# Substitutions in a minibinder against a Tlde1 domain-containing protein

A loop proline, touched by three phenylalanines or leucines of the starting binder, was the most distinctive residue of this site on a Tlde1 domain-containing protein. Around it lay polar loop residues and strands bearing threonines and charged side chains.

Target sequence: MDQEWTYEQSTGKLYDSSNKHVATGYSGNGTHINKADSQGVKSKGPLPRGTYTMNEPRKSDKTGAYAMDLTPSPENNMEGRDSFQIHGDNSKGDKSASEGCIILSRDIREKMWTSNIHKLKVVDKVSQAKSAEQ

Starting 69-residue minibinder: DALFARRFEALMASMIRSYRRLRARGDPGGDPDAFRRRLENFIAFFPERLRAAARERYMGRAERLVLNQ

The two are predicted to dock like this:
């Protein structure tokens, strides 16, 4: 079984493959930030629950350096939404950089990629993932 | 089966639309080699025994539609 990172929609918390909380980011926009029940709200809800593979970091004119595209598992319900990344914040400091992408700092994105653990699981809460079998 | 196949087709269509947008804007993400690697990650979600067939179907389609244009 491949190891994976876990992102909590409702809190923005990122856990490593040993289930240790290593960072907190955000996903979504406005009043929909970190609202798990809003994942169907196009351009505003957090990244939908499911499994993703991280792709190699790249420059993006819109999202800056070290942006990692996410390939969703076909088993995910993507709510008709697409084109998701993990990328950095903007300079405004007002949590406006995401339309559903996960926002994490540069050092965390580097840690994720260089770990060679490129699977990401997105859940509502870790207790739900933990209760699925520990 | 038919619902599951429909999800694969929808995801593939989404990936092609995204690639076309990036390429049209001149975004660095419109790189054909990077798109091939993203397709490999899509193909990797298939069971191992089916990956060769999935590659032929989906990578072949991408090459005909967007990568060799």
């Amino acid at each position: 079984m491949d190891q994976e990172w876990t992102y909590e929609q409702s809190t923005g918390k990122l856990y490593d493959s040993s289930n240790k909380h290593v960072a907190t980011g955000y996903s979504g926009n406005g009043t929909h930030i970190n609202k798990a029940d809003s994942q169907g709200v196009k351009s505003k809800g957090p990244l939908p629950r499911g499994t993703y593979t991280m792709n190699e970091p790249r420059k993006s004119d819109k999202t800056g350096a070290y942006a990692m595209d996410l390939t969703p598992s076909p088993e995910n319900n993507m709510e008709g939404r697409d084109s998701f990344q993990i990328h950095g914040d903007n300079s405004k400091g007002d949590k406006s950089a995401s339309e559903g992408c996960i926002i994490l700092s540069r050092d965390i994105r580097e840690k994720m990629w260089t770990s060679n653990i490129h699977k990401l699981k997105v859940v509502d809460k870790v207790s739900q993932a933990k209760s699925a079998e520990q | 089966d038919a619902l599951f196949a429909r999800r694969f087709e929808a995801l593939m269509a989404s990936m092609i639309r995204s690639y076309r947008r990036l390429r049209a804007r001149g975004d660095p993400g419109g790189d054909p080699d990077a798109f091939r690697r993203r397709l490999e990650n899509f193909i990797a979600f298939f069971p191992e025994r089916l990956r060769a067939a999935a590659r032929e179907r989906y990578m072949g389609r991408a090459e005909r539609l967007v990568l060799n244009q």

The binder met the proline, Pro74, and its surroundings with two helices. All structures and changes in binding described here were computed, and none was measured. Each mutant was built on the running best and compared with it.

## The Glu56 edge, Asp82 and the strands around Thr53

A34Y was computed to be favorable and became the running best. Ala34, on the binder's second helix, had no lasting contact with the target. The tyrosine lay against target Glu56 and Arg58 and hydrogen-bonded to the Glu56 backbone and to Asp69, while binder Arg38 lost both its salt bridge to Asp69 and its proximity to the like-charged Arg58. A ring with a polar tip probably suited this charged edge by covering unused surface.

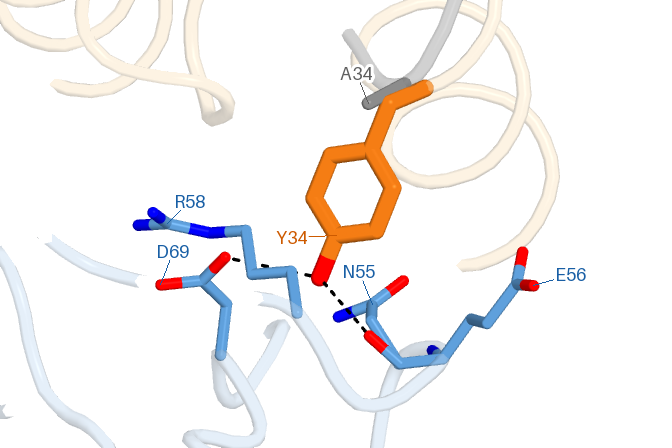
A34Y near target Asn55, Glu56, Arg58 and Asp69, with the old side chain gray, the new one orange and target residues blue. The close-ups each come from a single predicted structure, whose polar contacts are dashed; the text counts only contacts that most of the models share.

The double mutant S14A with F45M was level by the score and was not kept. On the first helix, Ala14 still touched target Asp82 but lacked the serine's hydrogen bond. On the second, Phe45 had spanned target Thr51 to Thr53, Thr71 to Pro74, and Lys119, whereas methionine reached only Thr71, Pro72 and Ser73. Neither the hydrogen bond nor the full aromatic footprint appeared essential.

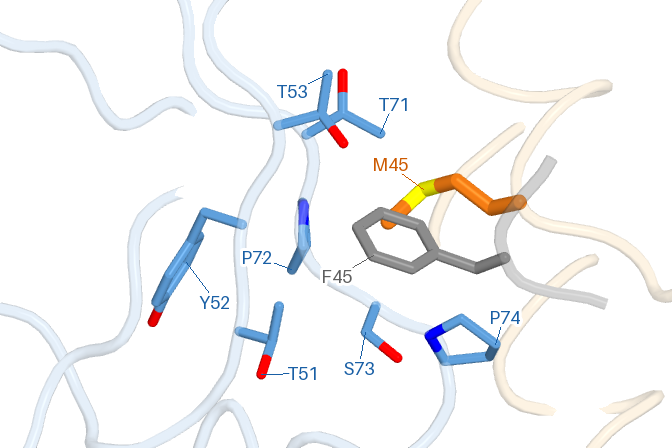
F45M with target Thr51 to Thr53 and Thr71 to Pro74.

S14G alone was computed to be neutral, so serine stayed. Glycine gave up the hydrogen bond to target Asp82 and only grazed that residue, again suggesting that this bond contributed little.

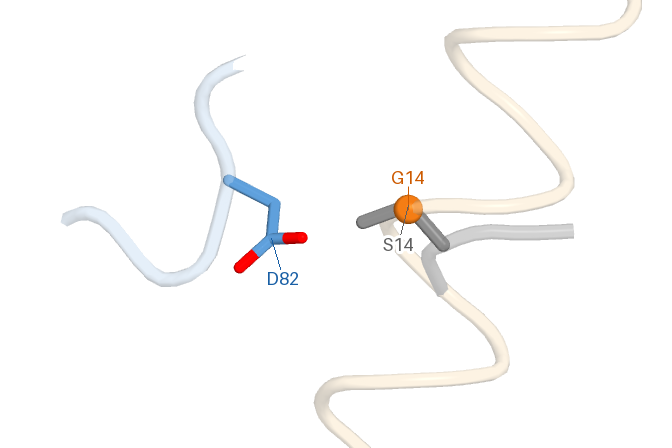
S14G beside target Asp82.

F45G was expected to reduce affinity and was discarded. Glycine kept none of the ring's contacts, and binder Leu11 and Phe46 lost touch with target Met78 and Pro74, respectively. Since methionine had been tolerated, the cost may have come from having no side chain at all, or from glycine's tendency to loosen a helix.

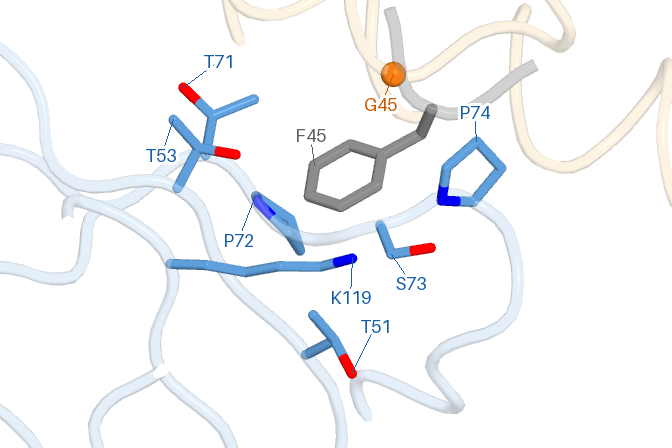
F45G with target Thr51, Thr53, Thr71 to Pro74, and Lys119.

## The first helix against the proline loop

F8D was superior by the score and was carried forward. Phe8, on the binder's first helix, had rested against target Pro74, which the aspartate scarcely reached. No new contact explained the gain, although the ring may have been too bulky for a position so near the loop.

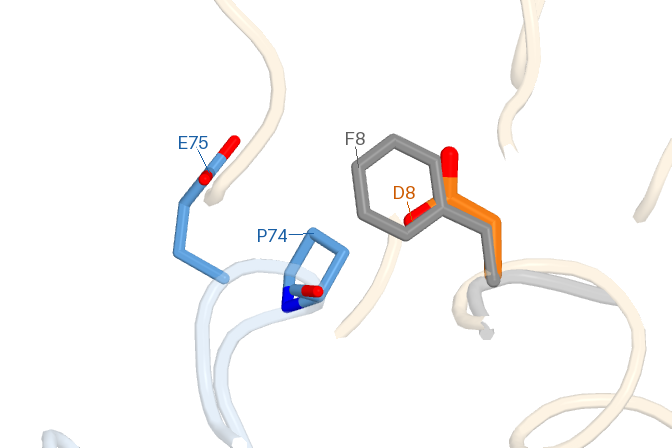
F8D beside target Pro74 and Glu75.

L11N was expected to enhance affinity and joined the running best. Leucine had made nonpolar contact with target Pro72, Pro74 and Met78. Asparagine instead hydrogen-bonded to the backbone of target Ser73, Pro74 and Asn76. Elsewhere, binder Met15 reached target Thr71, and binder Tyr34 lost its bond to Asp69. Loops often leave backbone groups unpaired, and a short amide plausibly satisfied them as leucine could not.

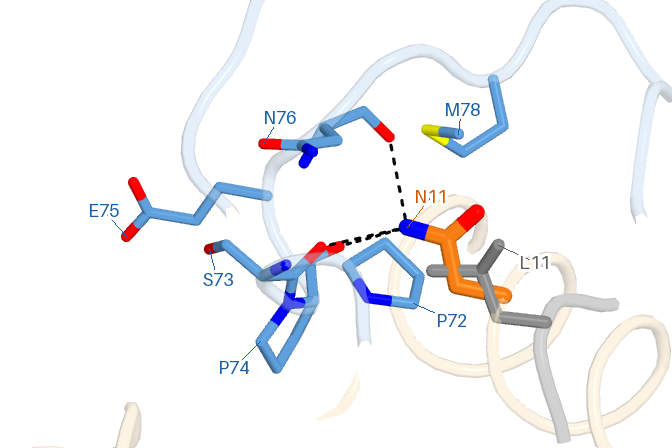
L11N with target Pro72 to Asn76 and Met78.

## Asp69 and the surroundings of Pro74

R38Q left predicted affinity about the same and was not adopted. Arg38, on the binder's second helix, had at this stage a salt bridge to target Asp69 and a backbone hydrogen bond to Thr71. Glutamine retained only the contact with target Asn55. New contacts from binder Ser18 to target Ser83 and from binder Tyr34 to Asn55 may have offset the losses.

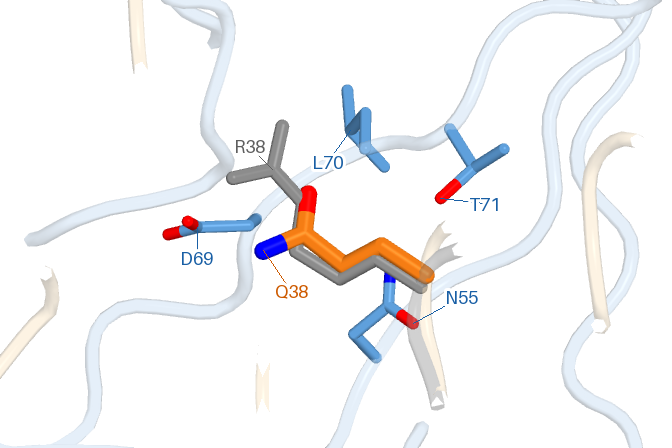
R38Q with target Asn55, Asp69, Leu70 and Thr71.

The score did not distinguish F4L from the running best, which kept phenylalanine. Near the start of the binder's first helix, Phe4 had no persistent contact in this background. Leucine touched target Glu75, while binder Arg7 lost a contact with Asn76, an apparently even exchange.

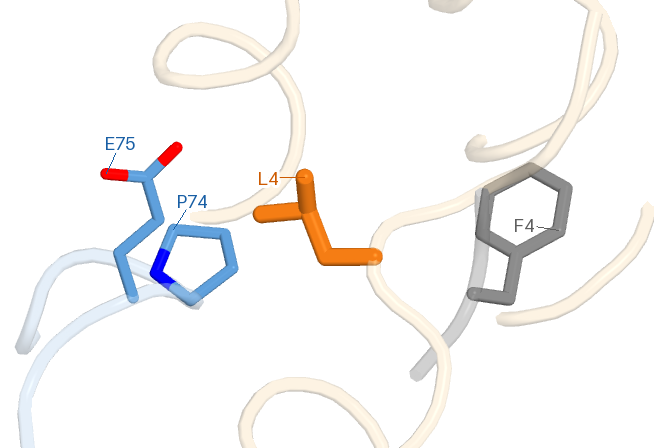
F4L beside target Pro74 and Glu75.

F46N was computed to be unfavorable and was dropped. From the loop after the binder's second helix, Phe46 had leaned on target Pro74, whereas asparagine found no stable partner. The backbone bond from binder Arg38 to target Thr71 also disappeared. Aromatic rings pair well with the nonpolar ring of proline, and a small amide was probably a poor replacement.

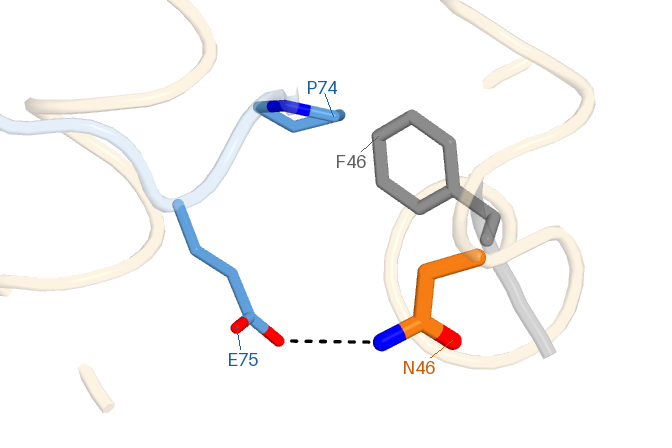
F46N near target Pro74 and Glu75.

D8A proved superior by the score and gave the next running best. Aspartate had by then settled against target Pro74. Alanine kept that contact and added a hydrogen bond between the two backbones, while binder Phe4 met target Pro74 and Glu75. A small, helix-favoring residue likely allowed a closer approach, and removing a negative charge near Glu75 may also have helped.

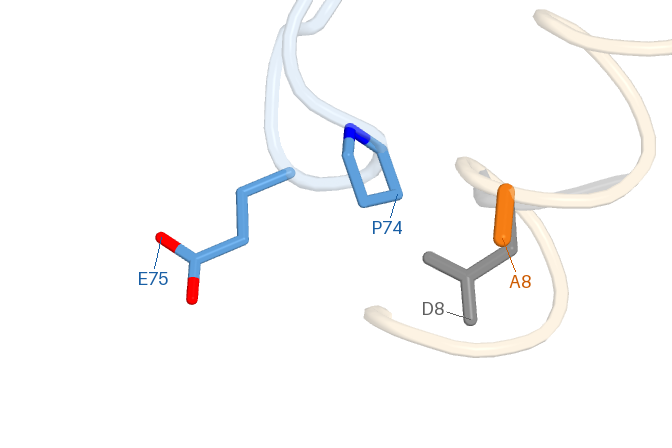
D8A beside target Pro74 and Glu75.

R7S was expected to leave affinity essentially unchanged and was not retained. Arg7, on the binder's first helix, had touched target Glu75 and Asn77 and bonded to the Glu75 backbone. Serine bonded to the Pro74 backbone instead, while binder Asn11 lost its own bond there and binder Phe4 lost its contacts. The loop seemed to accept either arrangement.

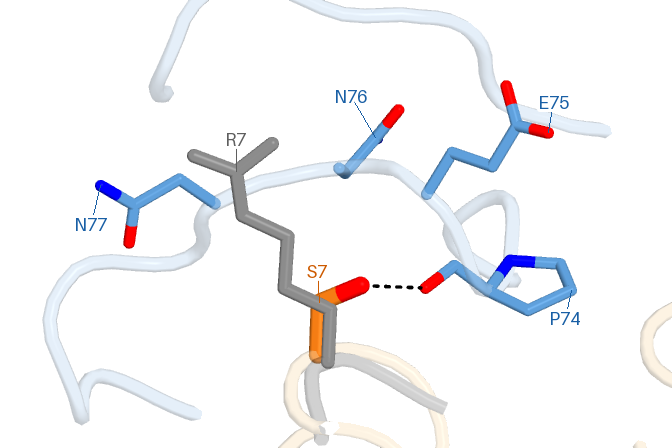
R7S with target Pro74 to Asn77.

## The strand face and the flanking aspartates

N41L combined with F45V was inferior by the score and was set aside. On the second helix, Leu41 kept the asparagine's contacts with target Thr53 and Thr71 but could not hydrogen-bond to Asn55. Val45 reached only target Ser73 and Pro74, and binder Tyr34 and Arg38 rearranged their polar contacts. The lost Asn55 bond or valine's poor fit to a helix could have been responsible, but neither substitution was tested alone.

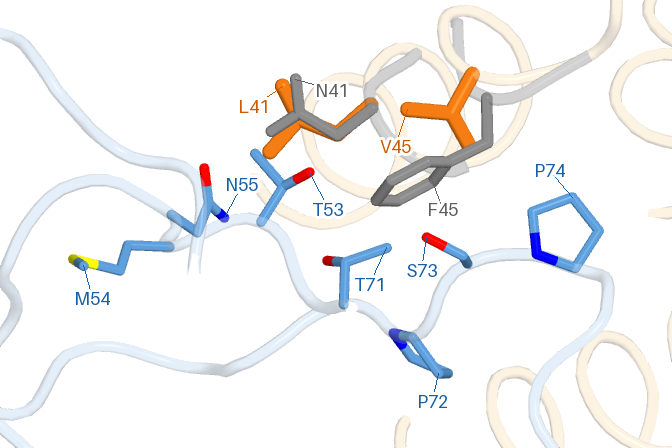
N41L and F45V with target Thr53 to Asn55 and Thr71 to Pro74.

Together, S14G and R38Q were computed to be favorable, and both entered the running best. Gly14 nearly lost touch with target Asp82, and Gln38 kept Asn55 while giving up Asp69 and Thr71. Binder Arg17 gained a bond to the target Gly80 backbone, and binder Asn11 reached Met78 but lost its bond to Pro74. Each substitution had been neutral alone in an earlier background, so the gain may have depended on their pairing or on the intervening changes. The contacts did not settle which.

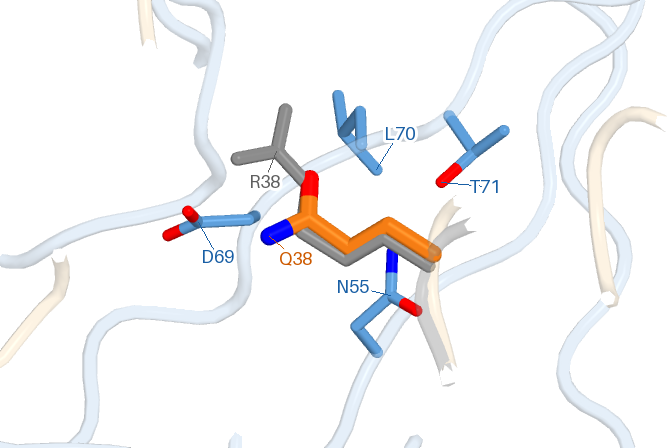
R38Q with target Asn55 and Asp69 to Thr71.

## The Pro72 to Pro74 segment

N11W with F46L was expected to reduce affinity greatly and was rejected. Trp11 touched only target Pro72, forfeiting the bonds to the Ser73 and Asn76 backbone and the contact with Met78. Leu46 hardly reached target Pro74, and binder Ala8 lost its backbone bond to that proline. The bulky indole may have pushed helix and loop apart, although the effects of the two substitutions could not be separated.

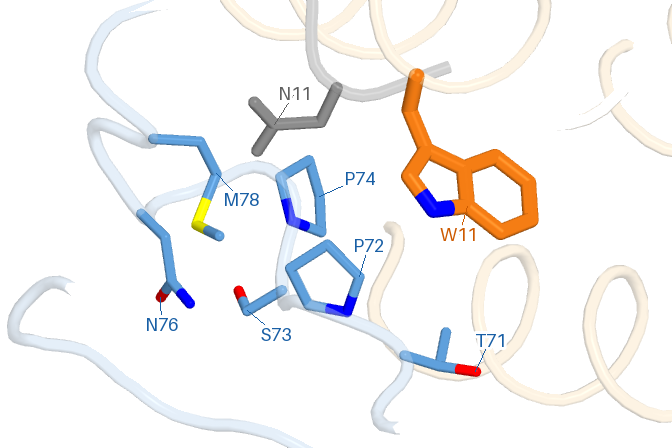
N11W with target Thr71 to Pro74, Asn76 and Met78.

By the score, A8G was inferior, and alanine remained. Glycine preserved the backbone bond to target Pro74 but lost the nonpolar contact with it. Taken with phenylalanine and aspartate, this suggested that a methyl group was enough to touch the proline and steady the helix without crowding the loop.

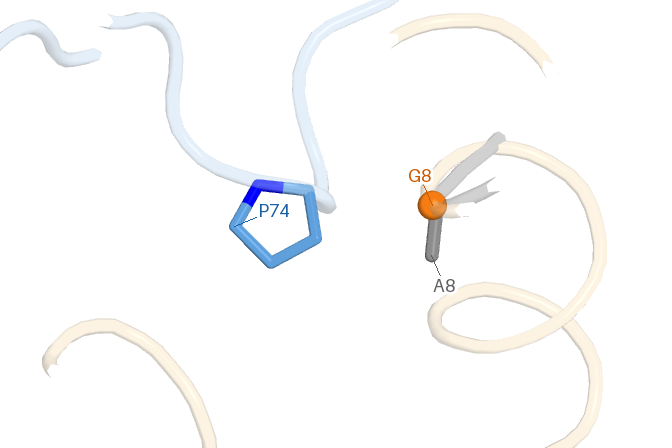
A8G beside target Pro74.

F45A was computed to make little difference, and the running best stood. Alanine touched only target Ser73, losing the ring's contacts with Thr51 to Thr53, Pro72 and Pro74. Binder Asn11 may have compensated by touching Pro72 and regaining its bond to Pro74. Although the backgrounds differed, this suggested that the earlier glycine penalty involved more than loss of the ring.

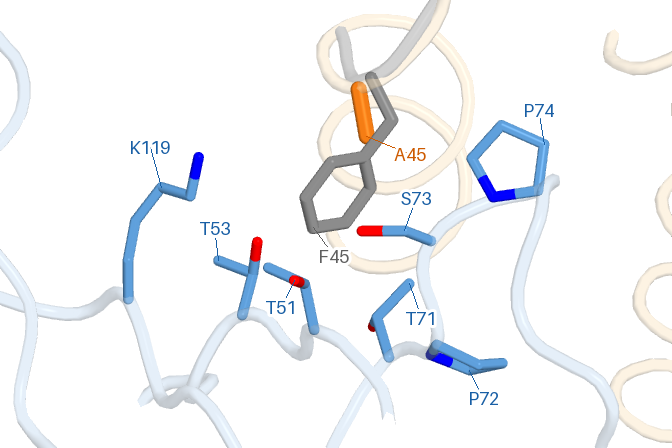
F45A with target Thr51, Thr53, Thr71 to Pro74, and Lys119.

## The interface as a whole

The best design overall carried F8A, L11N, S14G, A34Y and R38Q. It was far superior to the start by the score, and its interface was predicted with confidence.

Final sequence: DALFARRAEANMAGMIRSYRRLRARGDPGGDPDYFRRQLENFIAFFPERLRAAARERYMGRAERLVLNQ

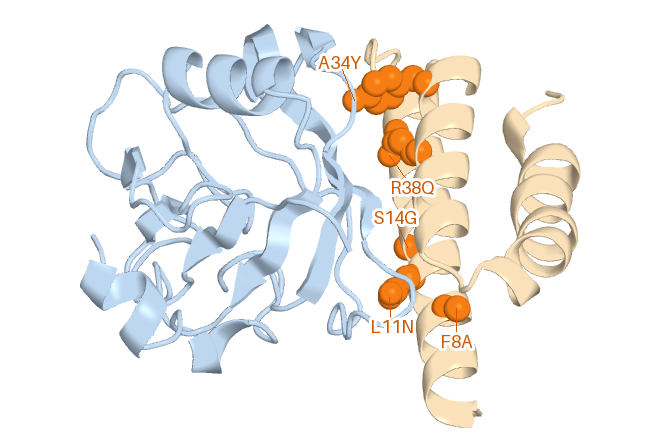
The final complex, with the target pale blue, the binder pale orange and side chains that differ from the start as orange spheres.

The predictions favored a binder fitted closely around the target's Pro74 loop, with alanine at position 8, asparagine at 11 to pair with the loop backbone, and phenylalanine at 46 against the proline. At the target's Glu56 edge, they favored tyrosine at binder position 34. Salt bridges from binder Arg17 and Arg21 to target Asp82, binder Asp27 to Arg58, and binder Arg37 to Glu56 completed the modelled interface but were never varied.

Binder positions 4, 7 and 45 each tolerated a smaller residue, and Gly14 and Gln38 were favored only when introduced together. The predictions argued against phenylalanine or aspartate at 8, glycine at 8 or 45, and asparagine at 46. They also disfavored Leu41 paired with Val45 and, most strongly, Trp11 paired with Leu46.